Scientist: The target is a HicB family protein from Cyanophyceae: MLTYKGYTGNIEIDLDTGILFGRVLDIKDVITFQGQTVEEARQEFYNSIDDYLEFCEELGETPEQPLADQLTFQKTP

The starting nanobody, numbered sequentially along its chain, is: QVQLQESGGGLVQAGGSLRLSCAASGHTISNLNVGWFRQAPGKEREFVGAIAWIGGITSYADSVKDRFTISRDNAKNTVYLEMNNLKPEDTAVYYCAANDGLSFFLRFPSAYDYWGQGTQVTVSS

All structures and binding outcomes here come from computation, not measurement.

The first mutant combines G55I in the binder's CDR2 with L106T in CDR3. How does it fare?

Colleague: The pair is predicted to be tolerated, with no real gain, so the starting design stays. G55 only grazes the target's F21, whereas isoleucine rests against both F21 and T32. Threonine at 106 keeps leucine's contact with target V30, along with a hydrogen bond between the two backbones.

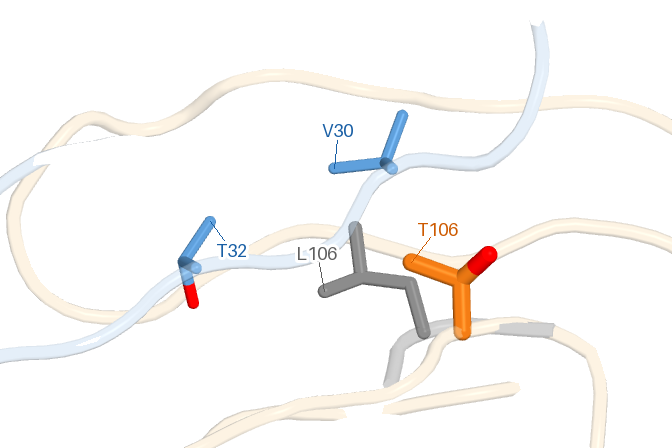
L106T beside target V30 and T32, with the old side chain in gray, the new one in orange and target residues in blue. Throughout, dashed lines are the polar contacts of just the one model drawn; the discussion ignores those that don't recur across predictions.

Scientist: What about I54T with S59K, both in CDR2?

Colleague: This mutant is predicted to be damaging, and is not kept. Originally I54 lies against the target's D14, I19 and F21, and S59 against V30. The mutant has no reliable modelled pose. A polar threonine may suit that largely hydrophobic patch poorly, but the lysine could equally be responsible.

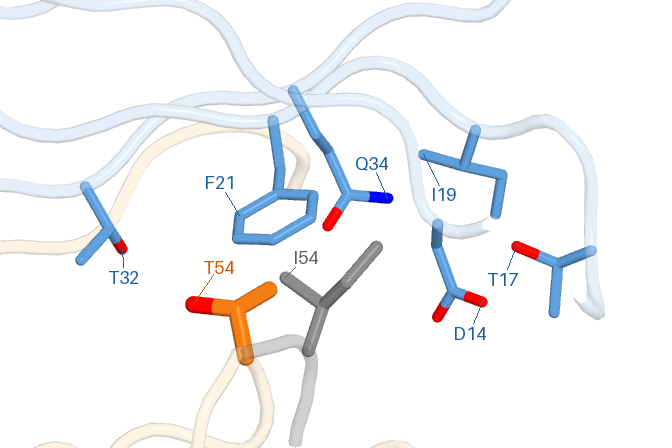
I54T near target D14, I19 and F21.

Scientist: And F104G with F105Y, in CDR3?

Colleague: Their predicted effect is neutral, so the starting design remains. Glycine keeps the backbone hydrogen bond from 104 to target T32, and adds one from its backbone to S48. Tyrosine at 105 still touches target I31, but trades S48 and D51 for Y52 and F55. In this pairing, the ring at 104 appears dispensable.

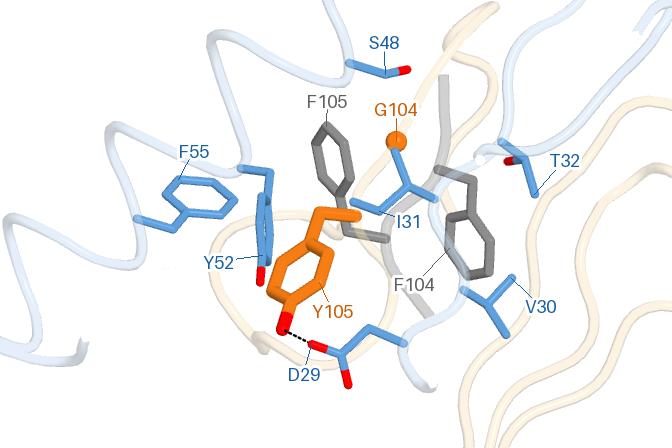
F104G and F105Y with target I31, T32, S48, Y52 and F55.

Scientist: What happens with N31T in CDR1 and S110G in CDR3?

Colleague: Together they are predicted to be advantageous, and this becomes the best design so far. Position 31 has no lasting target contact either way, and 110 loses a faint touch on target F55. Elsewhere, binder L102 gains target E40, while binder W53 and I57 stop packing against Q34 and R23, respectively. These shifts don't explain the improvement.

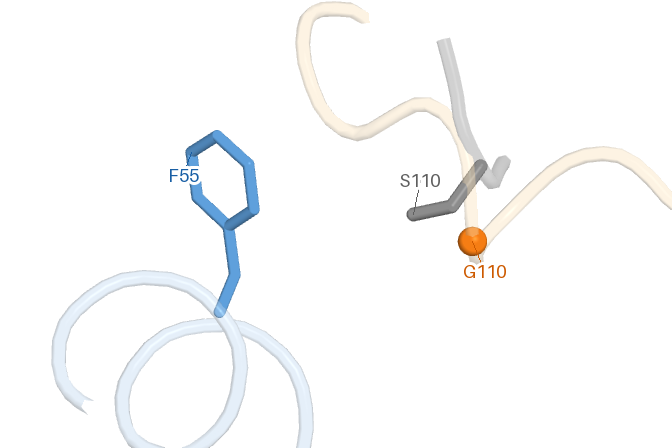
S110G near target F55.

Scientist: On that background, how do L106I and P109R in CDR3 do?

Colleague: The prediction is that they are damaging, so neither stays. Isoleucine keeps the packing and backbone bond with target V30, and neither residue at 109 holds onto the target. However, binder S59 loses V30, L102 loses E40, and R107 loses its salt bridge to E61. Removing proline or adding a beta-branched residue may reshape the loop.

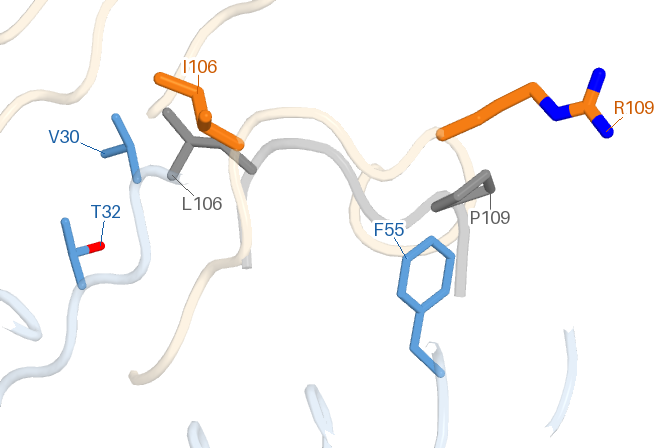
L106I and P109R with target V30, T32 and F55.

Scientist: Suppose we take A52V in CDR2 with L106P.

Colleague: That combination is predicted to be advantageous, and both replacements enter the best design so far. Alanine makes no steady contact, but the larger valine reaches T32 on a target strand. Proline still sits against target V30, though without an amide hydrogen it gives up the backbone bond. Added packing or a stiffer loop could account for the gain.

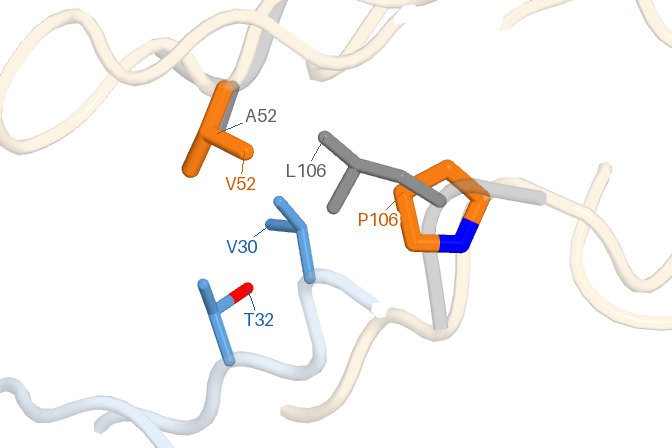
A52V and L106P beside target V30 and T32.

Scientist: What does R107E in CDR3 do by itself?

Colleague: It is predicted to be damaging, so arginine stays. R107 forms salt bridges with the target's loop residues D29 and E61, and leans on F55. Glutamate loses these and puts a negative charge near D29, which probably turns attraction into repulsion.

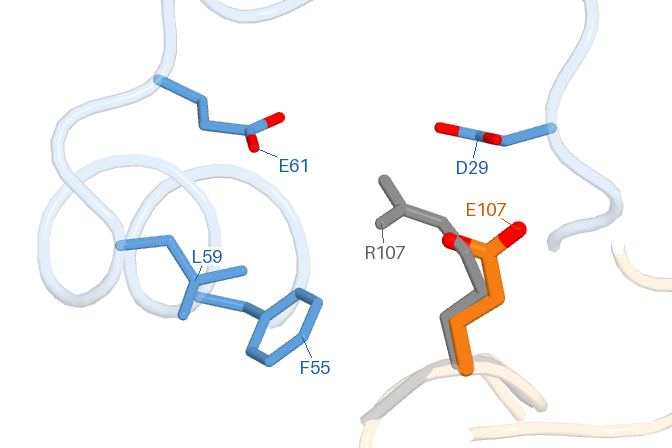
R107E among target D29, F55 and E61.

Scientist: And R107H together with S103G, also in CDR3?

Colleague: These are predicted to be severely damaging, and both are dropped. S103 hydrogen-bonds to E44 and contacts S48 on the target's helix, while glycine only brushes that area. Histidine, shorter than arginine and mostly uncharged, loses the salt bridges and scarcely reaches target D29. Either loss could contribute.

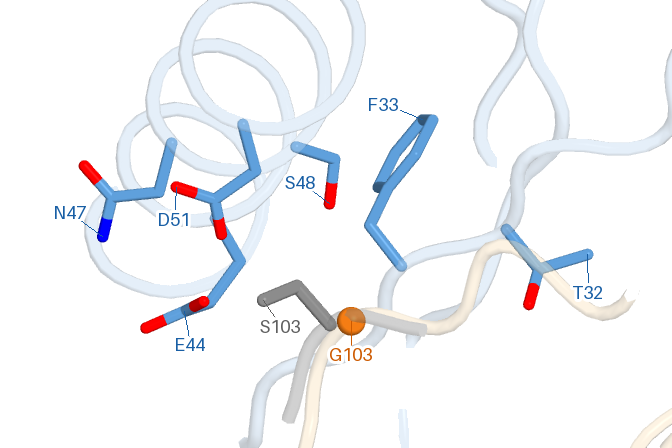
S103G near target T32, F33, E44 and S48.

Scientist: How about S103A with V52F?

Colleague: The pair is predicted to be damaging and is set aside. Alanine keeps the contact with target S48 but lacks a hydroxyl for E44. Phenylalanine at 52 touches target V30 as well as T32, while binder I57 loses V30. The missing hydrogen bond or crowding by the ring might be the cause.

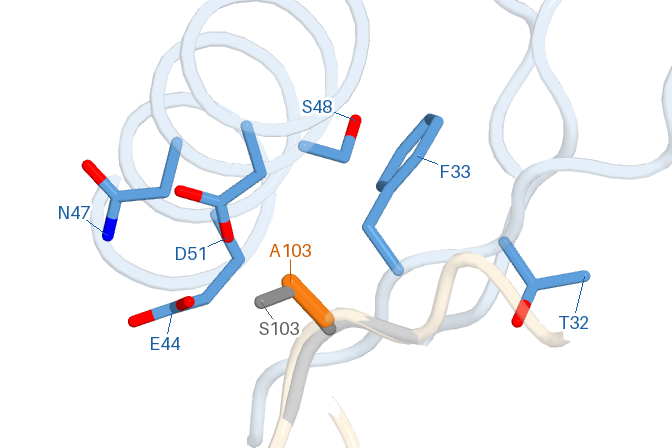
S103A near target E44 and S48.

Scientist: What comes of F108M in CDR3?

Colleague: Methionine is predicted to be tolerated but no better, so phenylalanine stays. Both lie against F55 on the target's helix, and methionine also reaches D51. Elsewhere, binder I54 loses target I19. A flexible hydrophobic side chain seems able to stand in for the ring.

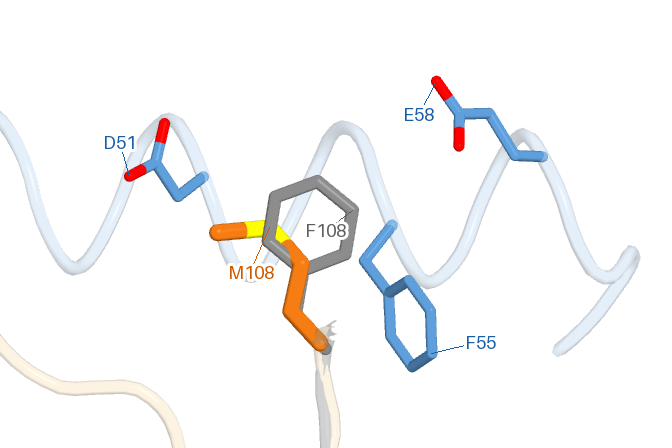
F108M with target D51 and F55.

Scientist: And G110R, further along that loop?

Colleague: This replacement is predicted to be advantageous, and joins the best design so far. Glycine has no steady contact, whereas arginine forms salt bridges with target E54 and E58. Those glutamates lie about a helical turn apart, so a long, positively charged side chain can reach both, which likely explains the gain.

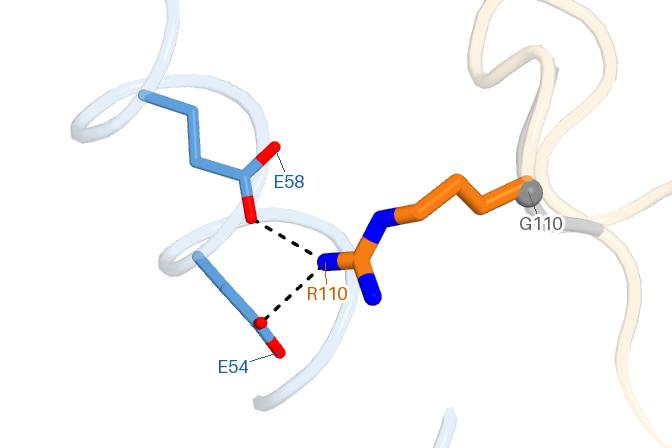
G110R with target E54 and E58.

Scientist: What if I54V is combined with R107V?

Colleague: The predicted result is damaging, and neither is carried forward. Valine at 54 keeps isoleucine's contacts with target D14, I19 and F21, and adds Q34. Valine at 107 makes no lasting contact, losing D29, E61 and F55. Given the R107E result, the missing salt bridges are the likelier cause.

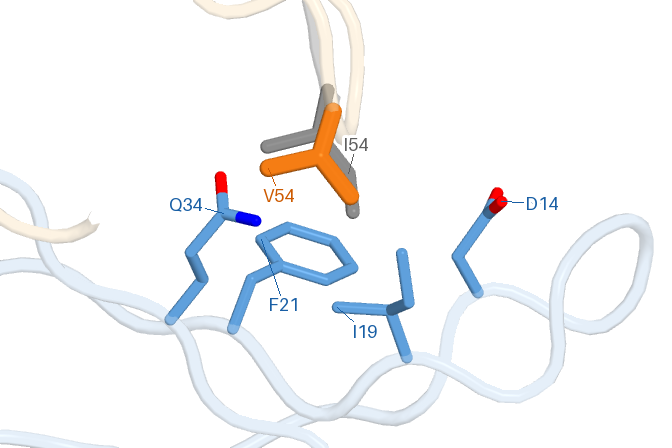
I54V with target D14, I19, F21 and Q34.

Scientist: How does V52T compare?

Colleague: It is predicted to be damaging, so valine remains. Threonine has a similar shape, with a hydroxyl in place of a methyl, yet hardly touches target T32. CDR3 shifts too: binder F105 trades target D29 for S48 and D51, F108 gains Y52, L102 loses E40, and S103 loses S48. Position 52 seems to prefer a nonpolar group against T32.

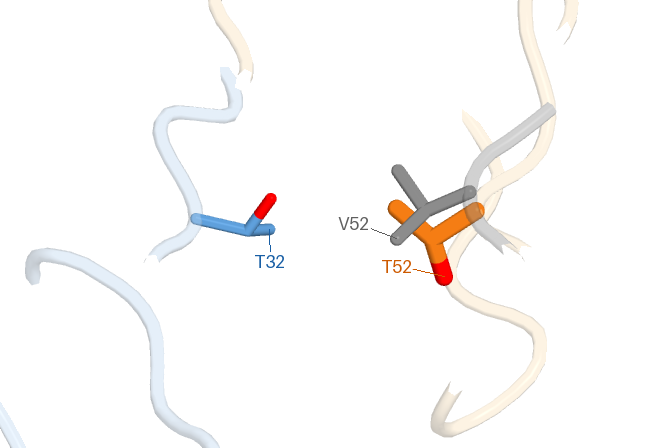
V52T beside target T32.

Scientist: What about F105L?

Colleague: Leucine is predicted to be advantageous, and is adopted into the best design so far. Like phenylalanine, it contacts target I31, Y52 and F55, but it exchanges D29 for the helix residues S48 and D51. Nearby, binder S103 gains packing on target F33, R107 on D29, and F108 on Y52. The smaller side chain may let the loop settle more snugly.

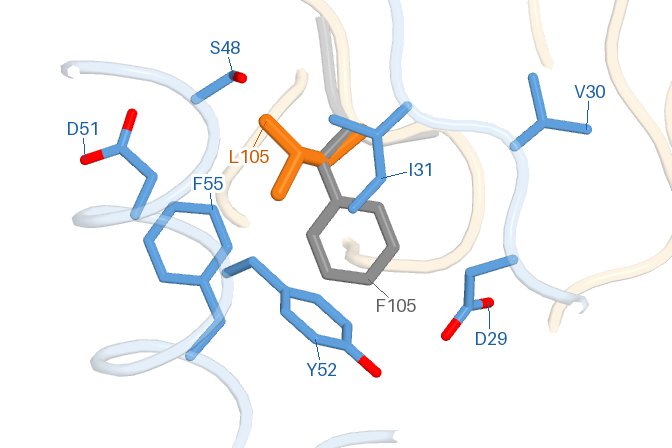
F105L among target D29, I31, S48, D51, Y52 and F55.

Scientist: Then I57T in CDR2 with F104I?

Colleague: This mutant is predicted to be highly damaging, and is discarded. Position 57 only skims target R23 and V30 with either residue, and threonine loses a faint touch on T32. Isoleucine at 104 keeps the backbone bond to T32. Elsewhere, binder W53 loses its hydrogen bond to target Q34, S103 loses S48, and R107 no longer packs against D29. That suggests a wider shift, though the contacts at the replaced positions don't explain it.

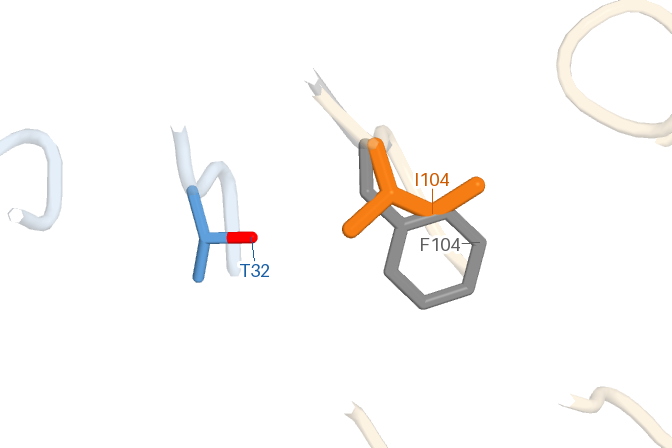
F104I beside target T32.

Scientist: And I57D with L105V?

Colleague: The prediction shows little change, so the best design so far stands. Aspartate turns a glancing contact with target R23 into a salt bridge. The shorter valine keeps target I31, Y52 and F55 but not S48 or D51, and binder S103 loses F33. A gain and a loss may be cancelling.

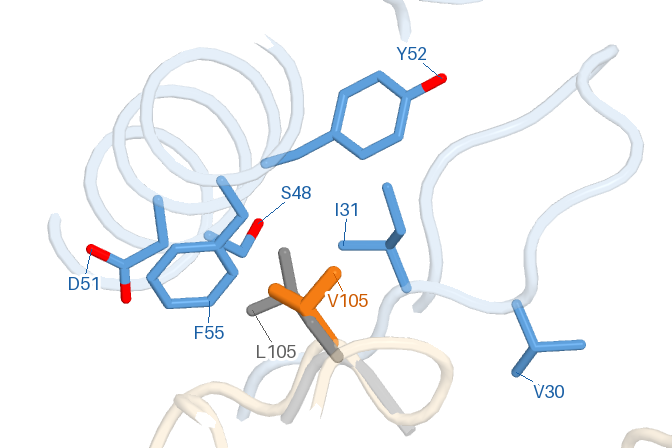
L105V with target I31, S48, D51, Y52 and F55.

Scientist: What does P106L do, restoring the original residue?

Colleague: It is predicted to be tolerated, without benefit, so proline stays. Leucine keeps the contact with target V30 and recovers the backbone bond. Since the two perform alike here, A52V is the likelier source of the earlier gain from that pair.

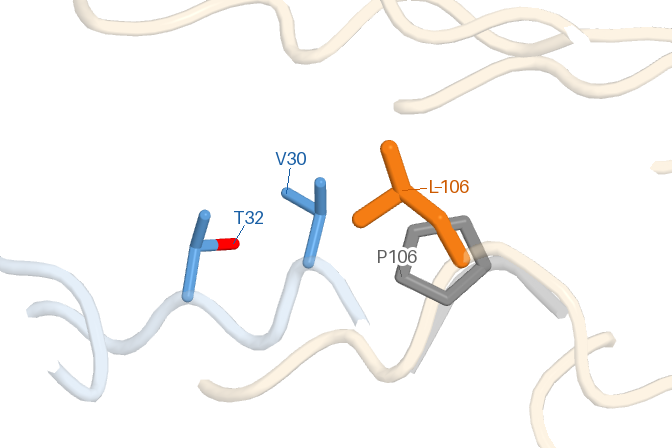
P106L beside target V30 and T32.

Scientist: How do F104S and R107K fare?

Colleague: They are predicted to be severely damaging, and neither is kept. Serine preserves the backbone bond to target T32, and lysine preserves the salt bridges to D29 and E61. As in the F104I mutant, binder W53 loses its bond to Q34 and S103 loses S48. That points tentatively to position 104, although the F104G mutant was tolerated, so side-chain size alone is no explanation.

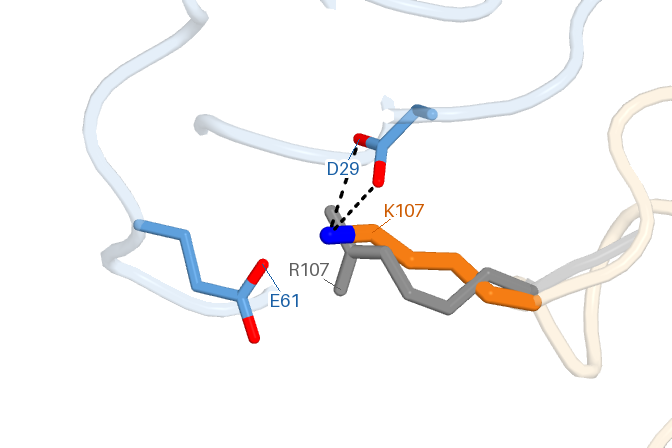
R107K with target D29 and E61.

Scientist: Which design is best overall?

Colleague: The one carrying N31T, A52V, F105L, L106P and S110R, the last by way of glycine. It has a confidently modelled interface and is predicted to bind far better than the start: QVQLQESGGGLVQAGGSLRLSCAASGHTISTLNVGWFRQAPGKEREFVGAIVWIGGITSYADSVKDRFTISRDNAKNTVYLEMNNLKPEDTAVYYCAANDGLSFLPRFPRAYDYWGQGTQVTVSS

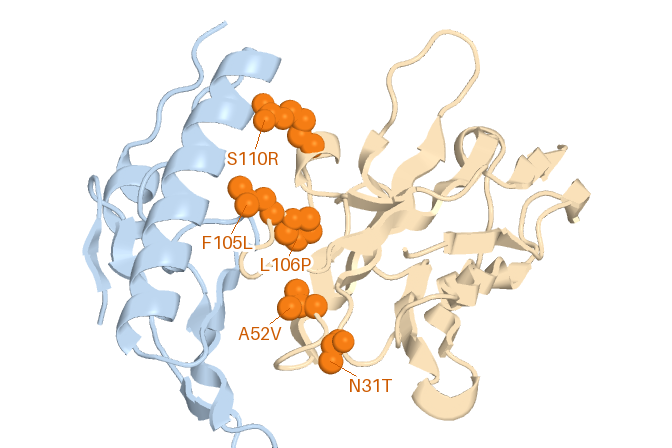
The final complex, with the target in pale blue, the binder in pale orange and side chains that differ from the start as orange spheres.

Scientist: So what does this target want from a binder?

Colleague: The predictions favor a CDR3 that pairs with the target's strand, through backbone bonds from L102 to Q34 and from F104 to T32, while covering the adjacent helix with hydrophobic side chains. Leucine is preferred to phenylalanine at 105, against target I31, Y52 and F55. Phenylalanine or methionine serves at 108, and proline or leucine at 106. Arginines at 107 and 110 meet the target's acidic pairs, D29 with E61 and E54 with E58.

In CDR2, they favor valine at 52 against target T32, with W53 contacting I19 and Q34, and a hydrophobic residue at 54 against I19 and F21.

They argue against a negative charge at 107 and threonine at 52. Losing the positive charge at 107, removing serine at 103, putting isoleucine or serine at 104, or threonine at 54 also looks risky, though each of these appears only alongside another replacement.